How does a small helical protein grip a surface where acidic, basic and greasy side chains lie close together? Charged groups give up water reluctantly unless they find a partner, while nonpolar groups are best covered. That is the problem posed by our target, a CdiI immunity protein domain-containing protein from Sphingomonadaceae.

Target sequence: MMKTGKREQRDFAQRRWPLLSNLIGCYFNEDFDLLYDSLDGAVAAAARDGSLDHRRAILKEWRDWNSSVDMIGDLRPELKKCFSIAVRFRKPEEARHLMDDIYDSLMEGIRGETHRDI

Starting binder, 78 residues: SDDDDRERRRLRREIRELLRDLRRMYRRMDDDRLRRRIQRVARRYDNEVNEPDATVQELRQAAFFLRLVLERFADYLR

Computed backbone of the complex, before any changes:
Amino acid sequence: MMKTGKREQRDFAQRRWPLLSNLIGCYFNEDFDLLYDSLDGAVAAAARDGSLDHRRAILKEWRDWNSSVDMIGDLRPELKKCFSIAVRFRKPEEARHLMDDIYDSLMEGIRGETHRDI
Amino acid sequence: SDDDDRERRRLRREIRELLRDLRRMYRRMDDDRLRRRIQRVARRYDNEVNEPDATVQELRQAAFFLRLVLERFADYLR
Repeated sequence: MMKTGKREQRDFAQRRWPLLSNLIGCYFNEDFDLLYDSLDGAVAAAARDGSLDHRRAILKEWRDWNSSVDMIGDLRPELKKCFSIAVRFRKPEEARHLMDDIYDSLMEGIRGETHRDI
Repeated sequence: SDDDDRERRRLRREIRELLRDLRRMYRRMDDDRLRRRIQRVARRYDNEVNEPDATVQELRQAAFFLRLVLERFADYLR
């Protein structure tokens, strides 16, 4: 059961989705623009990081996370509270679009390396 | 737990080593804007590594991100 404190929501997300939490915290933190010229660049880098097995594990966590937020219309507070995302979104749909872009880029990379198992 | 305490100590040691490398790196930077940005990163993670209630996951993220920064700008360390 999730408590209302910021620290506890973050701790819960880190326990349930540790790999996804790490990806968000490292590639979309407040300093991500030191490393990448654009969100697309950060997504591309995040989607190719680590072994094939590691990236498949992130996809599994992403699917579980996505099911847990399926009925939420505005993901901006959720991503901030659970993952401390630092990307600023002007519209609610942009937050879900970013998460979808991460999924699509992971799938594209895995598919390209395996040709069959995506 | 005792395993978590040992892992936190190990991670803090690693982060402090990464921070020393980061400081050597930015001291060699000609670009004042980039140097100041990297200095702010170093200060932020120095504060985090000294937080007594930092979790294992938070320290792992810090170490991972610091390695990304060092790798991105590795030419300054040569």

All structures and outcomes here are computed rather than measured. Every mutation is in the binder, and each design is compared with the parent sequence, meaning the best so far.

## Design 1: Position 37

Problem: Is predicted binding worse or better with methionine in place of Arg37, in helix 2?

Solution: Worse. Arg37 forms salt bridges with the target's Asp31 and Asp33 and rests against its Leu34. Methionine touches Asp33 and Leu34 but carries no charge. Binder Arg40 now pairs with target Asp31, and binder Val69 reaches target Leu34 and Leu35, apparently without making up the loss. Arg37 stays.

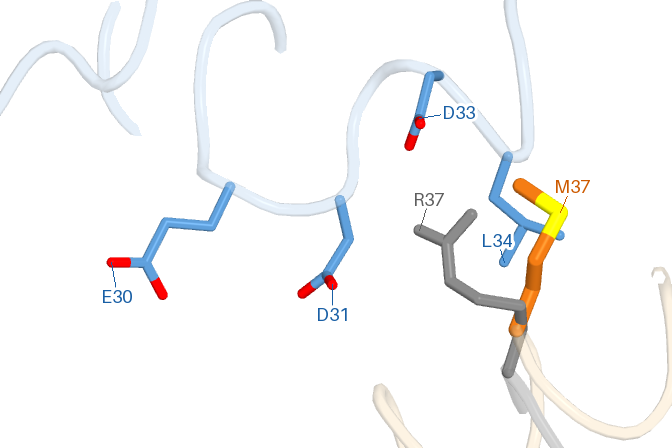
Methionine (orange, new) in place of Arg37 (gray, old), with target Glu30, Asp31, Asp33 and Leu34 in blue. In every panel, a dashed line is a polar contact in that particular model; the text counts only contacts that most of the models share.

## Design 2: Position 38

Problem: Is binding enhanced by alanine in place of Ile38, in helix 2?

Solution: No, it is predicted to diminish. Isoleucine lies against target Leu34, whereas alanine makes no lasting contact. A methyl group is probably too short to cover that leucine, and Ile38 is kept.

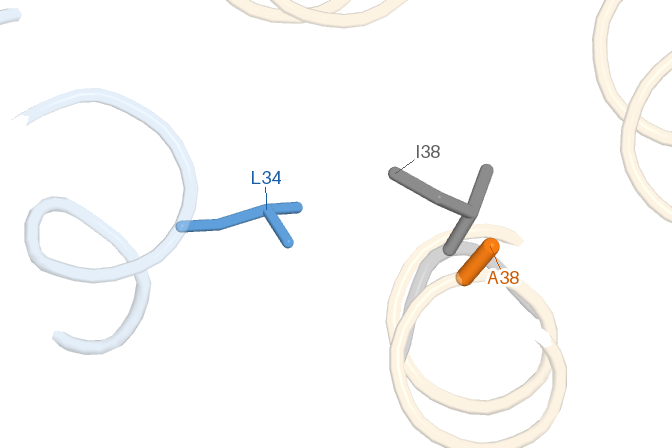
Alanine in place of Ile38, with target Leu34.

## Design 3: Position 61

Problem: Does binding survive intact with asparagine in place of Gln61, in helix 3?

Solution: No, it weakens in the prediction. Either amide sits against target Asn22 and Cys26, but only glutamine hydrogen-bonds to the backbone of target Ser21. Asparagine, one methylene shorter, presumably cannot reach. The parent sequence stands.

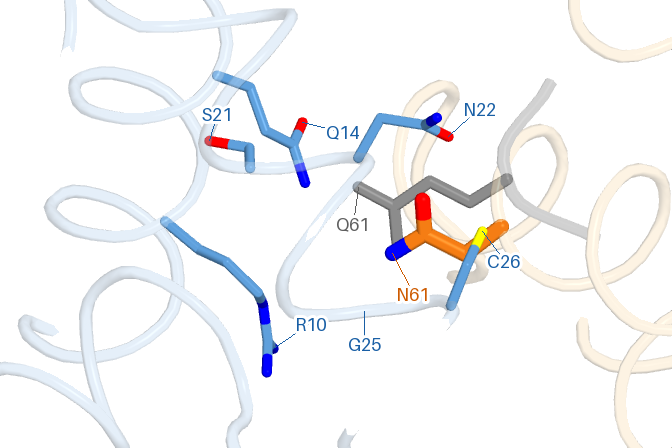
Asparagine in place of Gln61, with target Ser21, Asn22 and Cys26.

## Design 4: Position 57

Problem: Does glycine in place of Gln57, in helix 3, reduce binding?

Solution: No, it increases predicted binding. Glutamine leans on target Gln14 and hydrogen-bonds to the backbone of target Pro18, while glycine only grazes Gln14. The contacts do not explain the gain, though removing bulk may let neighbouring residues settle better. Gly57 is carried forward.

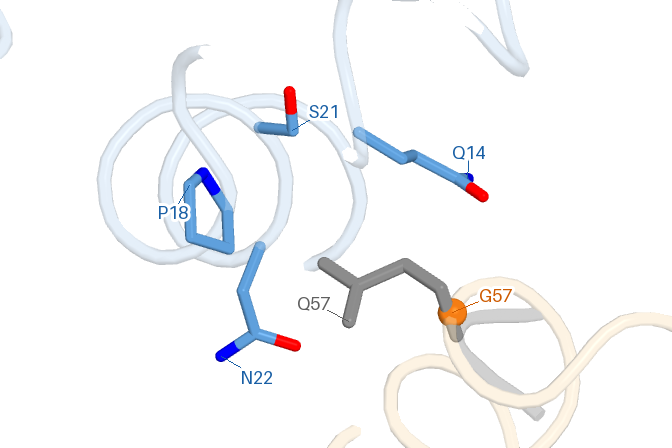
Glycine in place of Gln57, with target Gln14, Pro18, Ser21 and Asn22.

## Design 5: Position 45

Problem: How would you rate methionine in place of Tyr45, in helix 2?

Solution: Most likely neutral for predicted binding. Tyrosine only brushes target Asn29, and methionine finds no steady partner, so the position seems peripheral. Tyr45 remains.

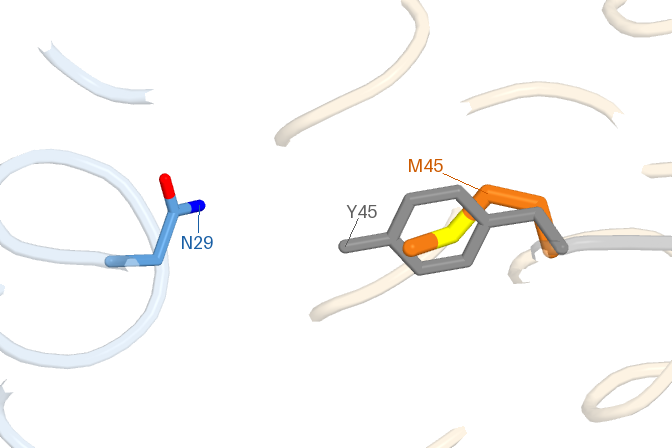
Methionine in place of Tyr45, with target Asn29.

## Design 6: Positions 41 and 57

Problem: Might a design with phenylalanine in place of Val41, in helix 2, and aspartate in place of Gly57, in helix 3, bind more poorly?

Solution: Yes, far poorer binding is expected. In the parent sequence, Val41 sits against target Asp31 and Gly57 skims target Gln14. The variant cannot be placed reliably on the target, so its contacts are unknown. Both mutations add bulk and could crowd the interface, but we cannot blame either alone. Neither is kept.

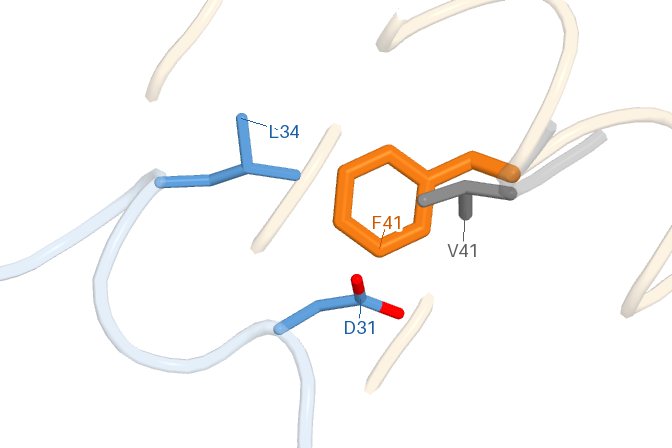
Phenylalanine in place of Val41, laid onto the parent sequence's pose, with target Asp31 and Leu34.

## Design 7: Positions 37 and 54

Problem: Is binding worse or better with histidine in place of Arg37, in helix 2, and leucine in place of Ala54, in a loop?

Solution: Worse, by prediction. Histidine hydrogen-bonds to target Asp31 and still meets target Leu34, which binder Val69 now touches too, but arginine's salt bridges are gone. Leu54 loses alanine's faint contact with target Arg7. Lost charge at position 37 would fit the methionine result, although this pair does not isolate it. Both mutations are dropped.

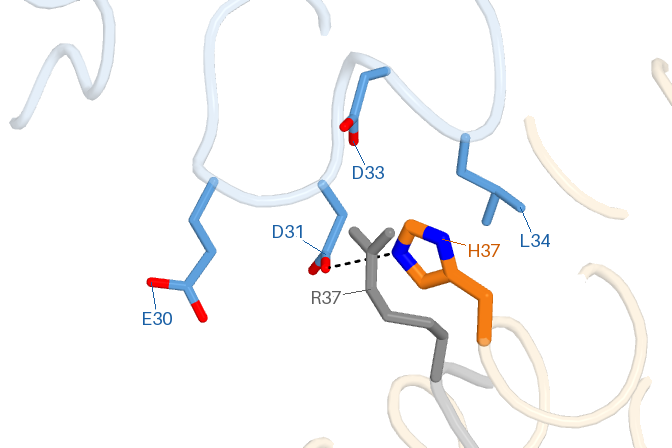
Histidine in place of Arg37, with target Glu30, Asp31, Asp33 and Leu34.

## Design 8: Position 58

Problem: Is binding enhanced by aspartate in place of Glu58, in helix 3?

Solution: Yes, computed binding is enhanced. Glutamate pairs with target Arg7 but lies near the like charge of target Asp11. Aspartate instead forms a salt bridge with target Arg10 and a hydrogen bond with target Gln14. The shorter side chain probably holds the same charge in a less repulsive spot. Asp58 joins the parent sequence.

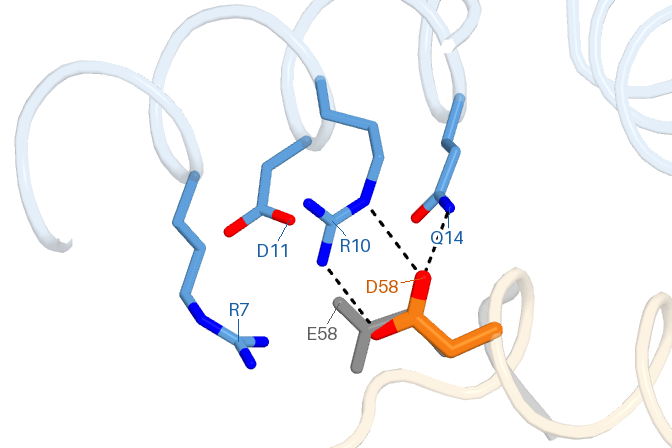
Aspartate in place of Glu58, with target Arg7, Arg10, Asp11 and Gln14.

## Design 9: Positions 61 and 64

Problem: Does binding survive isoleucine in place of Gln61 and lysine in place of Phe64, both in helix 3?

Solution: Yes, and it is predicted to improve. Isoleucine gives up the hydrogen bond to target Ser21 but covers target Gly25 as well as Asn22 and Cys26. Phe64 lies against target Cys26, Tyr27 and Asp49; lysine keeps Cys26, leaves Tyr27 and forms a salt bridge with Asp49. Closer nonpolar packing and charge pairing may each help, but we cannot divide the credit. Both mutations are carried forward.

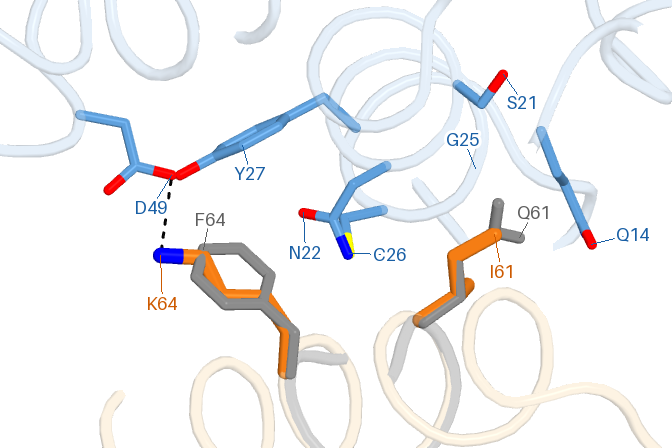
Isoleucine in place of Gln61 and lysine in place of Phe64, with target Asn22, Gly25, Cys26, Tyr27 and Asp49.

## Design 10: Position 61

Problem: Does valine in place of Ile61, in helix 3, reduce binding?

Solution: No, predicted binding holds. Valine, similarly branched but smaller, keeps target Asn22 and Gly25 while losing Cys26. That contact seems dispensable from this position. With nothing gained, Ile61 stays.

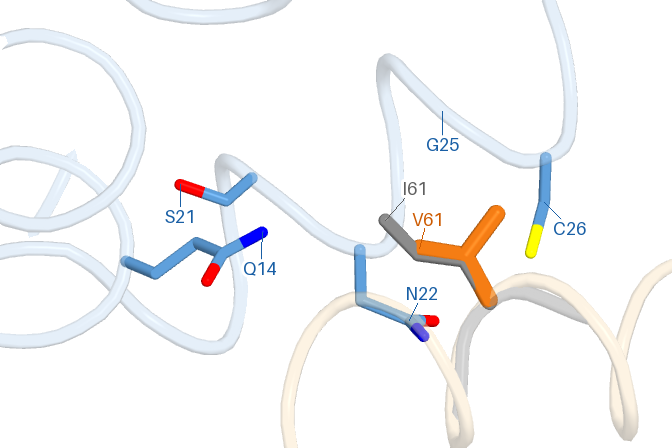
Valine in place of Ile61, with target Asn22, Gly25 and Cys26.

## Design 11: Positions 44 and 60

Problem: How would you rate glutamate in place of Arg44, in helix 2, together with asparagine in place of Arg60, in helix 3?

Solution: Most likely neutral, as modelled. Arg44 forms salt bridges with target Glu30 and Asp31; glutamate loses them and puts a negative charge near Asp31. Position 60 hardly reaches target Asn22 either way. The contacts do not explain why this charge reversal is tolerated. The parent sequence is unchanged.

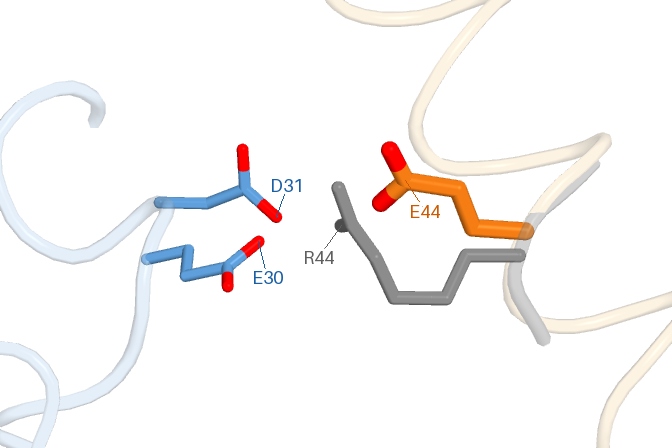
Glutamate in place of Arg44, with target Glu30 and Asp31.

## Design 12: Position 65

Problem: Might a design with aspartate in place of Phe65, in helix 3, bind more poorly?

Solution: Yes, much poorer binding is expected. The ring rests against target Asn29, Asp31 and Leu35, and with aspartate no trustworthy arrangement of the complex emerges. The mutation probably both uncovers the leucine and brings an acid toward Asp31. Phe65 is retained.

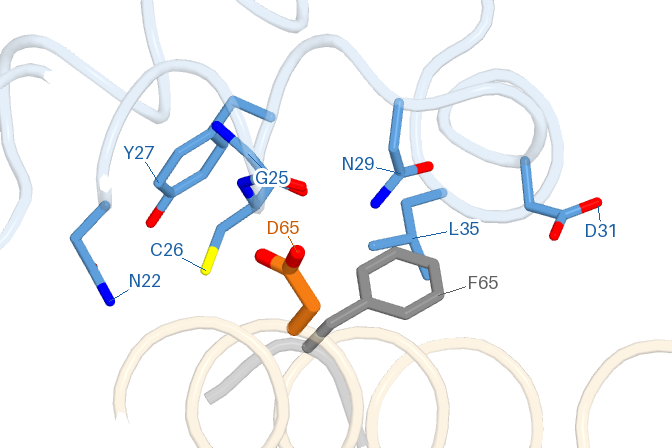
Aspartate in place of Phe65, laid onto the parent sequence's pose, with target Asn29, Asp31 and Leu35.

## Design 13: Positions 57 and 72

Problem: Is binding worse or better with arginine in place of Gly57 and tryptophan in place of Arg72, both in helix 3?

Solution: Far worse, in the prediction. Arg57 presses on target Gln14 and Pro18, where glycine scarcely meets Gln14. Trp72 keeps arginine's contact with target Leu35 and adds Leu34. Added contact is thus no guarantee of improvement. A preference for little bulk at position 57 would fit designs 4 and 6, but tryptophan may also be responsible. Neither is kept.

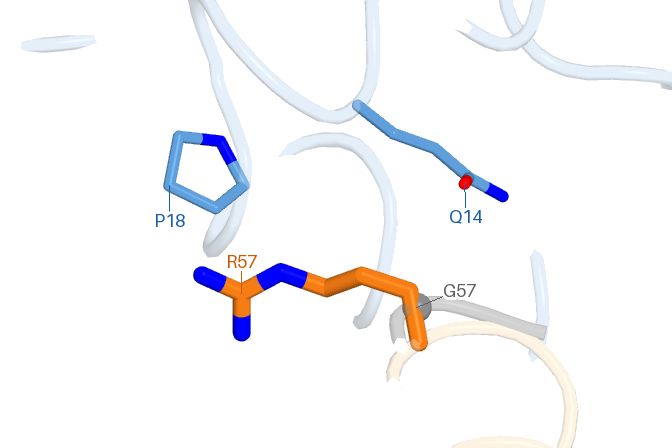
Arginine in place of Gly57, with target Gln14 and Pro18.

## Design 14: Positions 61 and 65

Problem: Is binding enhanced by arginine in place of Ile61 and tyrosine in place of Phe65, both in helix 3?

Solution: No, modelled binding is diminished. Arginine retains target Gly25 but loses Asn22 and Cys26. Tyrosine keeps target Asn29 and Leu35, adds Cys26, and trades packing against Asp31 for a hydrogen bond to its backbone. Meanwhile binder Leu68 leaves target Leu35, and binder Phe73 meets target Leu34. This rearranged packing may fit less well, through either mutation, and both are discarded.

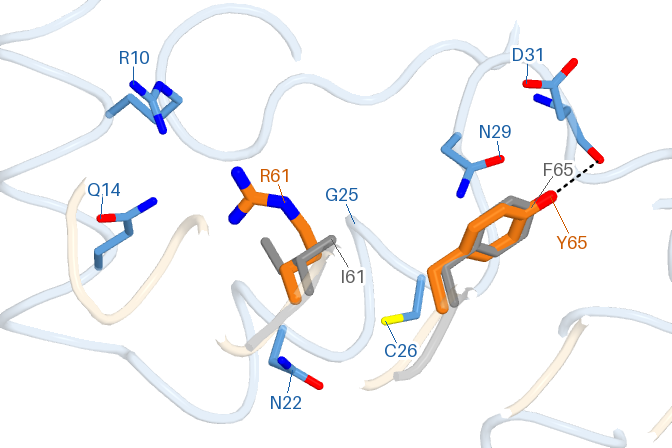
Arginine in place of Ile61 and tyrosine in place of Phe65, with target Asn22, Gly25, Cys26, Asn29 and Asp31.

## Design 15: Position 41

Problem: Does binding survive intact with glutamate in place of Val41, in helix 2?

Solution: No, it is predicted to weaken. Glutamate touches target Asp31 as valine does, but sets acid against acid, and binder Ile38 loses its hold on target Leu34. Repulsion plausibly disturbs the local packing. Val41 stays.

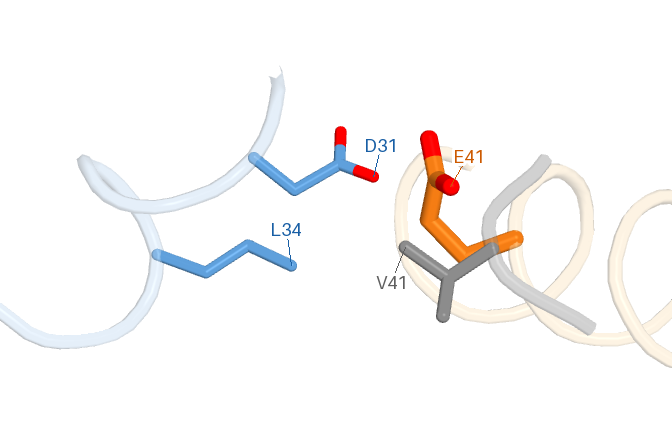
Glutamate in place of Val41, with target Asp31 and Leu34.

## Design 16: Position 55

Problem: Does phenylalanine in place of Thr55, in the loop before helix 3, reduce binding?

Solution: No, computed binding holds. Threonine's hydrogen bond to target Gln14 gives way to a ring lying against target Arg7 and Asp11, apparently an even trade. Thr55 remains.

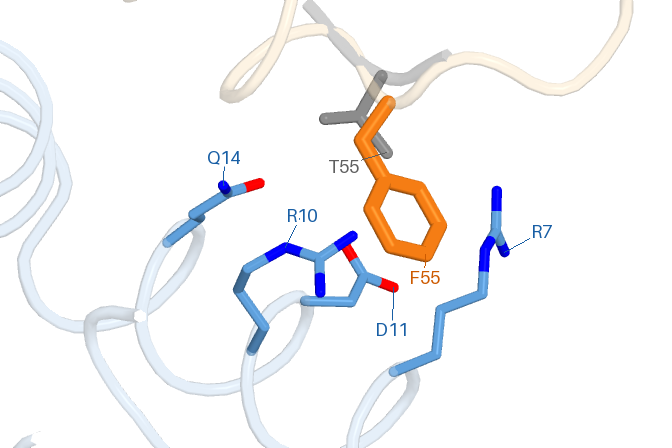
Phenylalanine in place of Thr55, with target Arg7, Arg10, Asp11 and Gln14.

## What this target wants

The best overall is design 9, which carries Gly57, Asp58, Ile61 and Lys64 and is predicted to bind far better than the start.

Final sequence: SDDDDRERRRLRREIRELLRDLRRMYRRMDDDRLRRRIQRVARRYDNEVNEPDATVGDLRIAAKFLRLVLERFADYLR

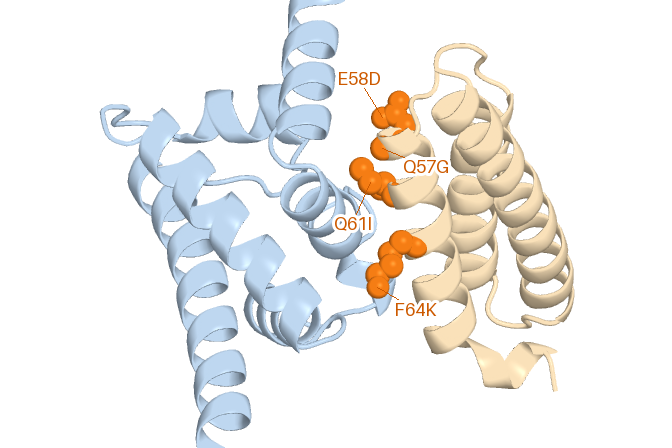
The final complex, with the target pale blue, the binder pale orange and the side chains that differ from the start as orange spheres.

On binder helix 2, the predictions favor arginine at 37 facing target Asp31 and Asp33, a sizeable nonpolar residue at 38 against target Leu34, and a compact, uncharged one at 41. On helix 3, they favor glycine at 57, a short acid at 58 toward target Arg10, and phenylalanine at 65 over target Asn29, Asp31 and Leu35. They also favor isoleucine or valine at 61 in combination with lysine at 64, which reaches target Asp49. Binder positions 44, 45, 55 and 60 tolerate the mutations tried.

The predictions argue against acids at binder positions 41 and 65, losing the charge at 37, shrinking 38, and asparagine at 61. Bulk at 57 also looks unfavorable, although part of that evidence comes from paired mutations.